User: How does a nanobody grip a small protein whose surface mixes charged and greasy side chains, when burying a charge without a partner is costly? The target is a ThiamineS protein from Bacillota.

Target sequence: MQKGAIVLDNGACVEVRAFSFIKEIFDRRGWPFPMEVPLEQECTAAELAEKLEIPPEKIEAVFVNGIIRKLNESVKPGDRVAFVPPGTPGPYRVILGIVGKKE

Starting nanobody, numbered sequentially like the target: QVQLVESGGGLVQAGGSLRLSCAASGFTFRVWRMEWYRQAPGKEREGVGGISANGHGTRYADSVKGRFTISRDNAKNTVYLQMNSLKPEDTAVYYCNVDLSVSVRSDNNYWGQGTQVTVSA

This is the structural model for those sequences.
């Protein structure tokens, strides 16, 4: 069956980059780097990760448009999103306040 | 597996109302946009409307705008189509649809079997 004329396309996506262990998951799935993911309205970074079936234990933080964010914060169409796994190099962890936890 | 099951179709007089449901399973319903389509005999399938994952963004075909309302209940994994002021021209098989594509280059569409709506004069 073919979709009708109401399908949204242009400007209704986010650019997703995955690093380290998350990138290995994307690579095994044959997903591109960077990946354009359809998103028609704002959601949380956690909801985006759930759409992409990224195991939650593989994510410590996200970058949205170069700014460090937590998983409960917003992602909107047009954003650039990077998922940051546990064991991310120290500068990221310091900026996010993660290093204080010694994880 | 992904399943979409429409229900609530039937025979209704012009000017009447009918509510269709689409029960979804096999995917994380609450993070995906859902759409309704219809196909009348001898015509091409056409989009009726769609609803965003959180339920706040709706869009409708011009032919149904103001008469049809799409809603969803993410706790029940169900999308609804409320059809008011029905016309004989609304007679069609109605389908729900989800596109589970994770990238803009993929095409991963799923369809229900459809439910018949017949509007008599």
């Amino acid at each position: 069956m073919q979709k009708g004329a109401i399908v949204l396309d242009n400007g209704a996506c986010v650019e997703v980059r995955a690093f380290s262990f998350i990138k290995e998951i994307f690579d095994r799935r044959g997903w591109p780097f960077p990946m354009e993911v359809p998103l028609e309205q704002e959601c949380t970074a956690a909801e985006l990760a759930e759409k992409l079936e990224i195991p939650p234990e593989k994510i410590e933080a996200v970058f949205v448009n170069g700014i460090i964010r937590k998983l409960n914060e917003s992602v909107k169409p047009g954003d650039r999103v990077a998922f940051v796994p546990p064991g991310t190099p120290g500068p990221y962890r310091v900026i996010l306040g993660i290093v204080g936890k010694k994880e | 597996q992904v399943q979409l099951v429409e229900s609530g179709g039937g025979l209704v007089q012009a000017g009447g109302s009918l509510r269709l449901s689409c029960a979804a399973s096999g995917f994380t319903f609450r993070v995906w946009r859902m759409e309704w389509y219809r196909q009348a005999p001898g015509k091409e399938r056409e989009g009726v409307g769609g609803i965003s994952a959180n339920g706040h963004g709706t869009r409708y075909a011009d032919s149904v705008k103001g008469r049809f309302t799409i809603s969803r209940d993410n706790a029940k994994n169900t999308v609804y189509l409320q059809m008011n002021s029905l016309k004989p021209e609304d007679t069609a098989v109605y389908y729900c649809n989800v596109d589970l594509s994770v990238s803009v280059r993929s095409d991963n569409n799923y369809w229900g079997q459809g439910t018949q709506v017949t509007v008599s004069a």

Reply: It needs matching shape, with partners for the polar groups it covers. All structures and outcomes here are model predictions, untested by experiment.

User: The first trial is R105N, in CDR3. The starting baseline has no reliable pose, so R105's contacts are unknown. Would the variant be preferred?

Reply: No, neither is predicted to bind better. Removing this charge leaves the pose unresolved.

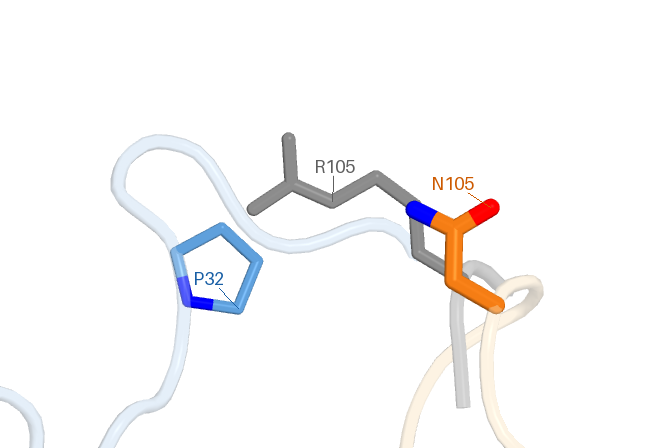
R105N near target P32, with the old side chain gray, the new one orange and target residues blue. Here and below, any dashes link polar atoms that lie close in one sampled model; the description keeps to bonds found in a majority of the models.

User: Are S103D and V104P, also in CDR3, likely to make it stickier?

Reply: No, likely less sticky. An added acid and a stiffer backbone bring no dependable pose to explain why.

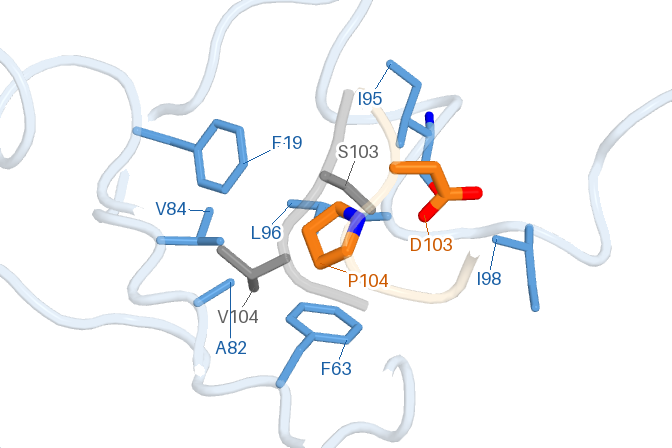
S103D and V104P near target F19, F63 and I95, with the old binder laid onto the new pose.

User: After R30E in CDR1 and V102I in CDR3, how well does it bind?

Reply: Probably less well. The pose stays uncertain, and the charge reversal cannot be separated from the added bulk.

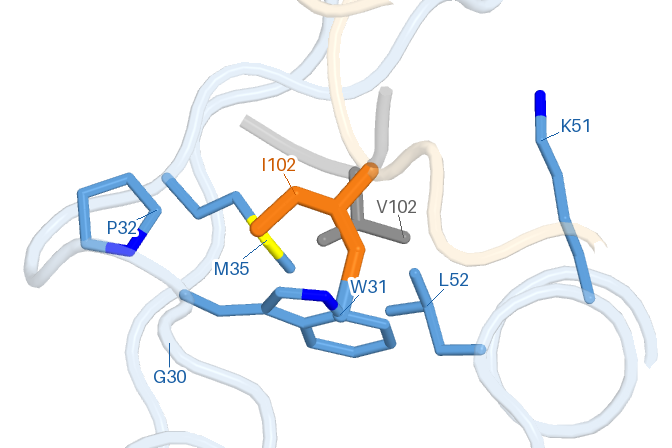
V102I near target W31, M35 and L52.

User: Would framework G47F with V102N be preferred?

Reply: No, the baseline is predicted to bind better. Again, no trustworthy contacts explain it.

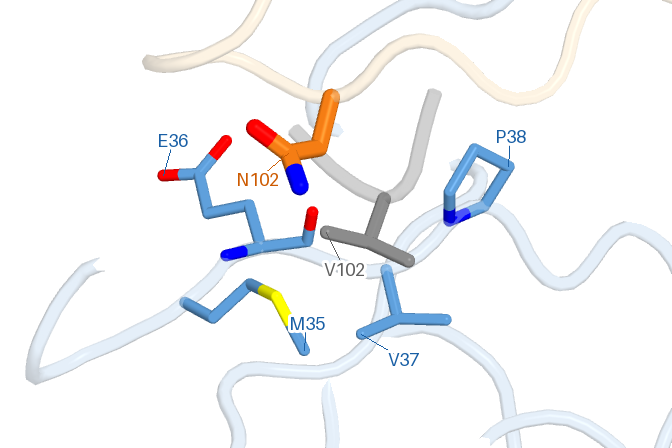
V102N near target M35, E36 and P38, with the old binder laid onto the new pose.

User: Is V104R alone likely to make it stickier?

Reply: Yes, likely stickier, and it joins the baseline. A pose emerges with R104 salt-bridged to target E36. Arginine's reach and positive charge plausibly anchor CDR3 where valine cannot.

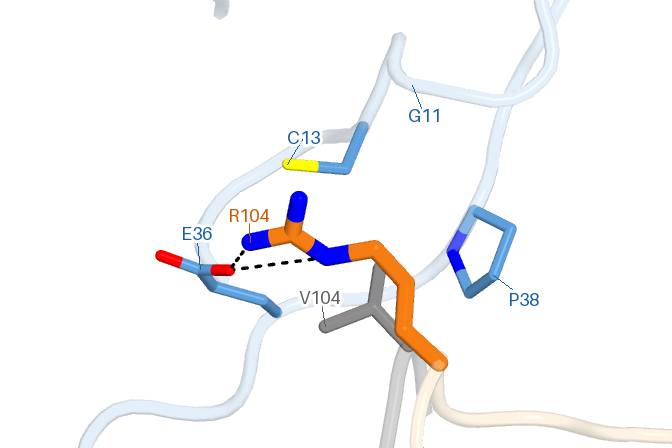
V104R near target G11, C13, E36 and P38.

User: Framework E46 and G47 graze target K3 and G4, respectively. How does it bind after E46D and G47L?

Reply: Probably less well. The pose becomes uncertain, perhaps because leucine crowds the target's N-terminal segment, though either mutation could contribute.

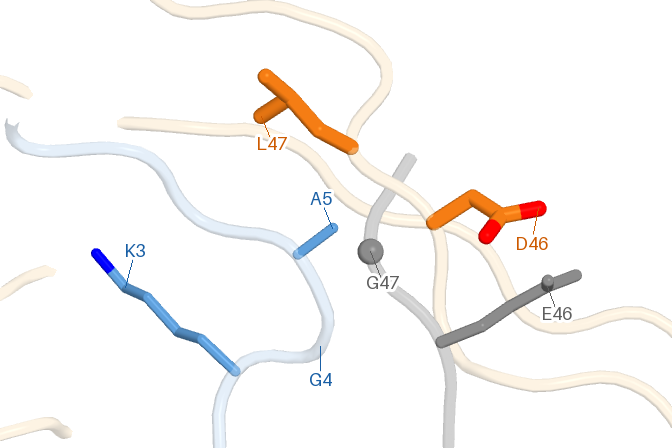
E46D and G47L near target K3, G4 and A5.

User: CDR1's T28 brushes target E50, and R104 pairs with target E36. Would T28K with R104G be preferred?

Reply: No, the baseline is predicted to bind far better. The pose dissolves, plausibly because glycine cannot replace arginine's anchor. Lysine's own effect is unclear.

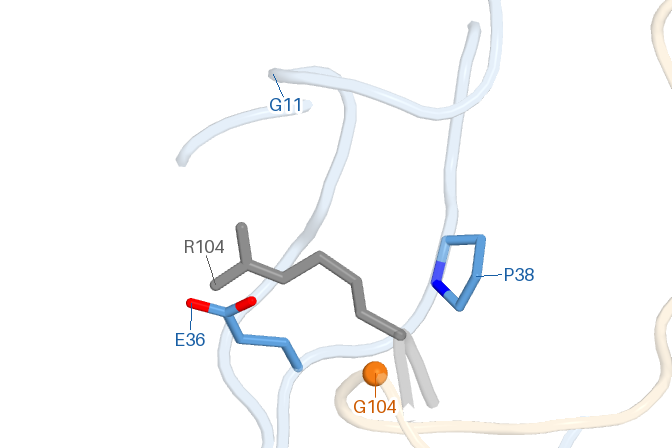
R104G near target G11, E36 and P38.

User: R30 and R104 form salt bridges with target E50 and E36, respectively. Are R30N and R104P likely to make it stickier?

Reply: No, likely much less sticky, with no settled pose. Neither replacement is charged, so losing the bridges is a reasonable explanation.

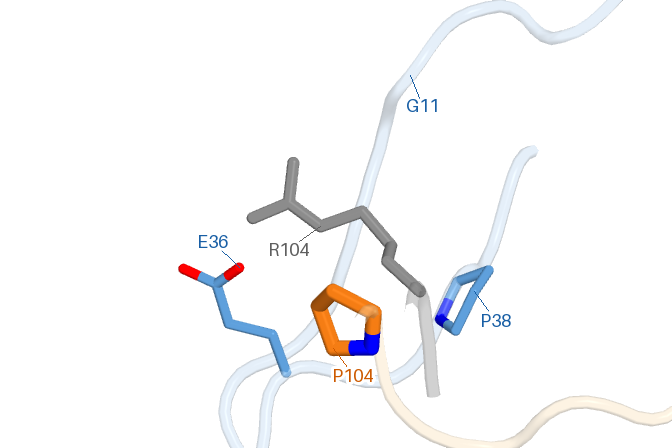
R104P near target G11, E36 and P38.

User: T28 and E46 only skim target E50 and K3. How does it bind after T28L and E46L?

Reply: Probably far less well, and the pose is unreliable. Leucine may suit these charged neighbors poorly, but such faint contacts hardly explain so large a drop.

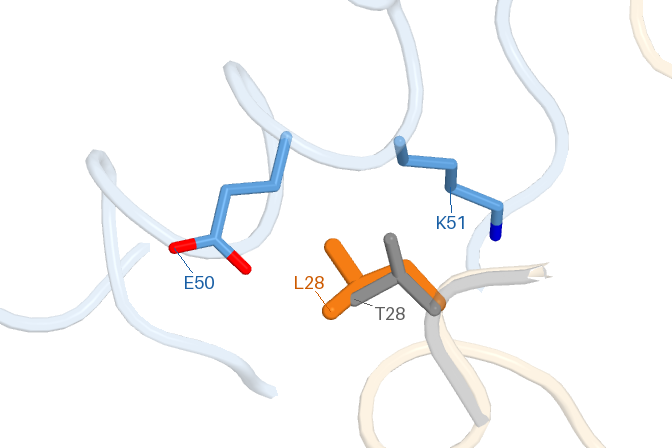
T28L near target E50 and K51, with the variant laid onto the earlier pose.

User: Back at the framework positions grazing target K3 and G4, would E46D with G47A be preferred?

Reply: Yes, it is predicted to bind better, and both are kept. A47 rests against target L8, while D46 has no persistent contact. Binder E35 also meets target L8, and binder R33 meets target D9 and salt-bridges target E40. The earlier E46D variant differs only in having leucine at 47, so alanine's smaller size probably fits better.

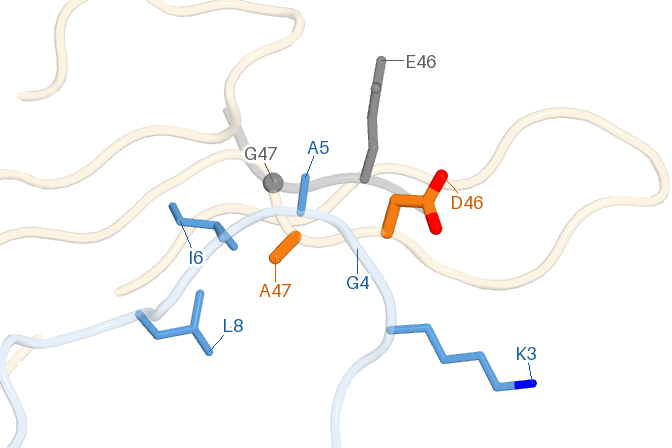
E46D and G47A near target K3, G4, I6 and L8.

User: Framework G49 has no lasting contact, and S103 brushes target E36 and P38. Are G49A and S103N likely to make it stickier?

Reply: Yes, likely stickier, so both carry forward. A49 grazes target L8, and N103 lies against target M35. Binder T28 meets target E50 and binder E44 engages target G4 and A5, though contacts with target L8, D9 and Q41 fade elsewhere. Slightly larger side chains may seat the binder better, but neither earns separate credit.

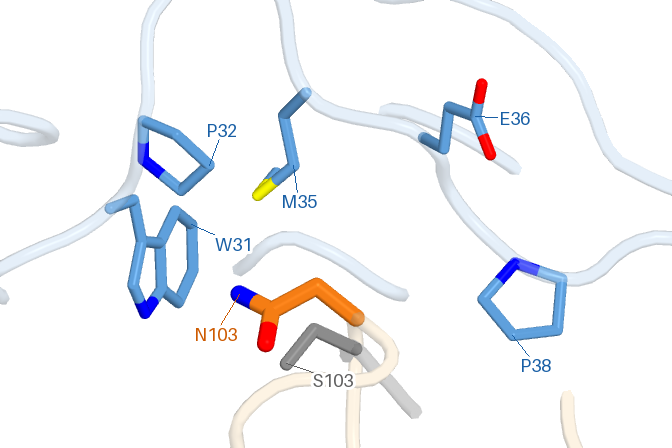
S103N near target W31, M35 and P38.

User: In CDR2, G50 grazes target L8 and N54 hydrogen-bonds to the backbone of target E42. How does it bind after G50A and N54F?

Reply: Probably far less well. A50 still only grazes target L8, and F54 lies against target E47. R104 regains target E36, but binder V31, E44 and D46 lose contacts. The added methyl may disturb the fit, though the mutations are not separated.

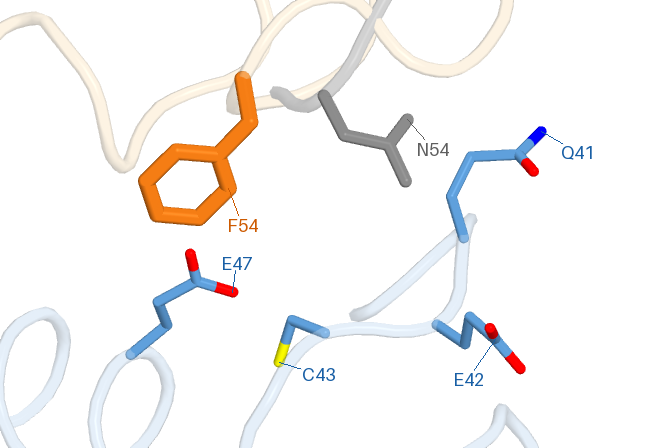
N54F near target Q41, E42, C43 and E47.

User: A47 makes a backbone hydrogen bond with target I6 and touches target V7 and L8. V102 sits against target W31, M35 and L52. Would A47G with V102P be preferred?

Reply: No, neither design is predicted to bind better, so the baseline stays. G47 keeps the backbone bond and P102 keeps target W31, while R104 gains a bond to the backbone of target A12. These may offset the lost packing.

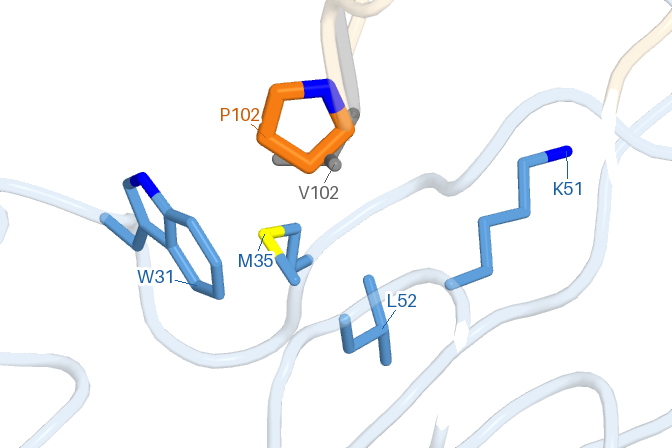
V102P near target W31, M35, K51 and L52.

User: D46 now hydrogen-bonds to the backbone of target A5 and I6. R104 pairs with target D9 and touches target P38. Are D46E and R104V likely to make it stickier?

Reply: No, likely much less sticky. E46 has no stable contact. V104 lies against target E36 and P38, bonding backbone to backbone with the former, but cannot form a salt bridge. Both reversions may cost polar anchors, despite a new bridge from binder D99 to target K3.

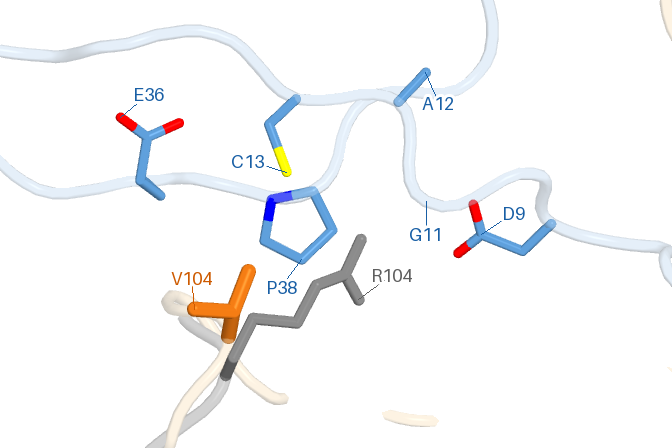
R104V near target D9, E36 and P38.

User: N97, at the base of CDR3, lightly touches target K3. How does it bind after N97Y?

Reply: Probably far less well. Y97 finds no lasting partner, the pose shifts, and binder E44 and R45 lose their hold on target G4 and A5. The ring seems too bulky to leave that segment in place.

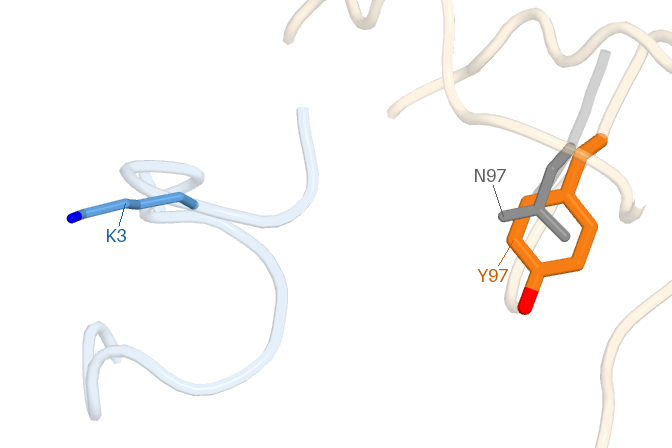
N97Y near target K3.

User: R30 pairs with target E50, and V102 touches target W31, M35 and L52. Would R30Y with V102M be preferred?

Reply: No, the baseline is predicted to bind better. Y30 only skims target E50, while M102 trades target M35 for K51. The missing salt bridge is a plausible cause, though methionine may contribute.

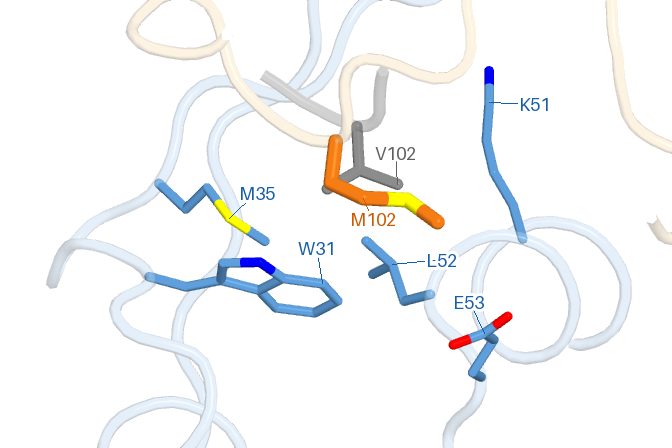
V102M near target W31, M35, K51 and L52.

User: T28 lies against target E50, and N54 bonds to the backbone of target E42. Are T28R and N54F likely to make it stickier?

Reply: Yes, likely stickier, and both enter the baseline. R28 salt-bridges target E53 and hydrogen-bonds to the backbone of target E50 and K51, plausibly capping that helix's end. F54 covers target E47 and E50, and binder H56 gains target C43 and E47. Since N54F also appears in the much weaker prediction with G50A, its value is uncertain or depends on context.

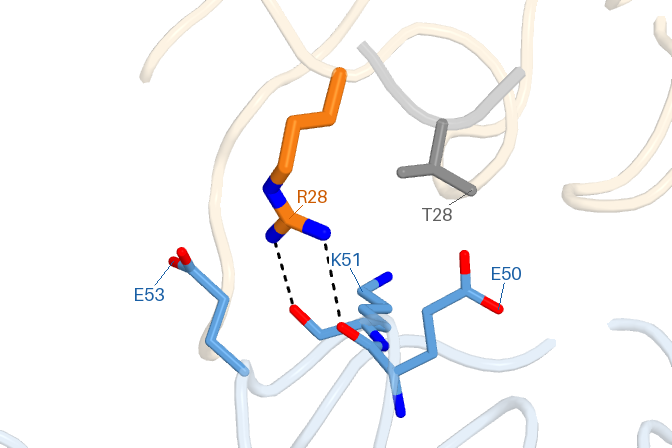
T28R near target E50, K51 and E53.

User: A47 holds target I6, V7 and L8, and F54 covers target E47 and E50. How does it bind after A47I and F54H?

Reply: Probably far less well. H54 hydrogen-bonds to target E47, but I47 has no stable contact, the pose shifts, and R28 loses its bonds to the target backbone. Crowding at 47 would fit the leucine and phenylalanine results, although histidine may share responsibility.

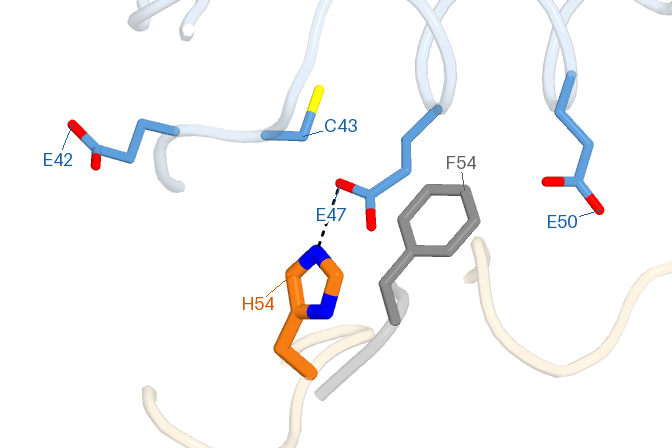
F54H near target E42, C43, E47 and E50.

User: R30 salt-bridges target E50. Would R30K be preferred?

Reply: No, neither is predicted to bind better, so R30 stays. Lysine keeps the bridge, suggesting that positive charge matters more here than arginine's shape.

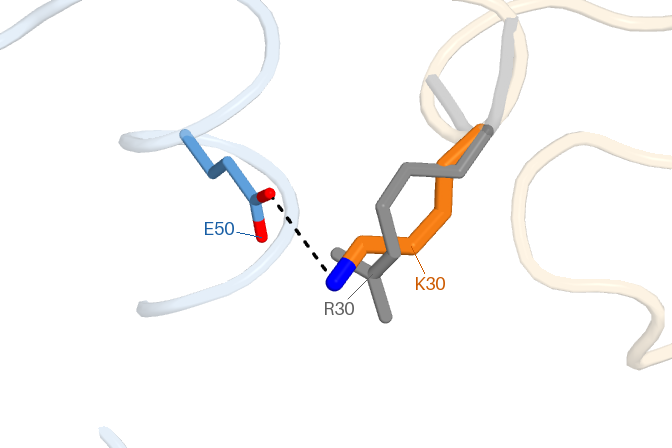
R30K near target E50.

User: Which design is best overall?

Reply: The one carrying T28R, E46D, G47A, G49A, N54F, S103N and V104R. It has a confidently modelled interface and is predicted to bind far better than the start.

Final sequence: QVQLVESGGGLVQAGGSLRLSCAASGFRFRVWRMEWYRQAPGKERDAVAGISAFGHGTRYADSVKGRFTISRDNAKNTVYLQMNSLKPEDTAVYYCNVDLSVNRRSDNNYWGQGTQVTVSA

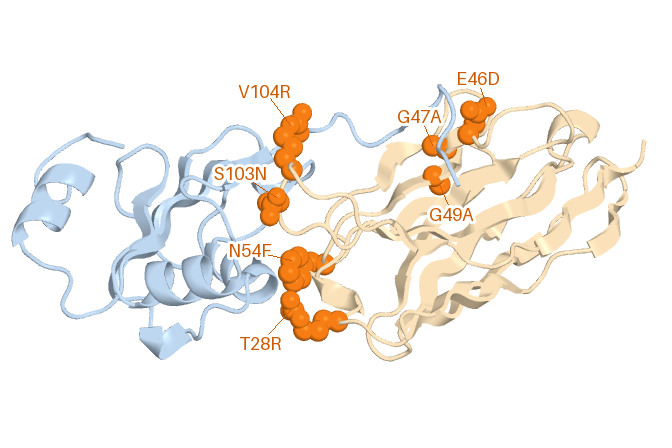
The final complex, with the target pale blue, the binder pale orange and side chains that differ from the start as orange spheres.

User: What does this target want from a binder?

Reply: The predictions favor positive side chains facing its acids: arginine at binder 28 for target E53, arginine or lysine at 30 for E50, and R33 for E40. Arginine at 104 has the clearest support, although in the final model it holds target G11, C13 and the E36 backbone without a salt bridge.

They also favor close framework contact, with binder residues 44 to 47 lying along target G4 to L8, aspartate at 46 and a small residue at 47. Binder F54 and H56 cover target E47, while compact V102 and N103 meet target W31 and M35, though their individual contributions are unresolved.

The predictions argue against tyrosine at binder 97 and large side chains at 47. More tentatively, because the mutations come in pairs, they discourage replacing binder G50 or removing the positive charge at 30 or 104.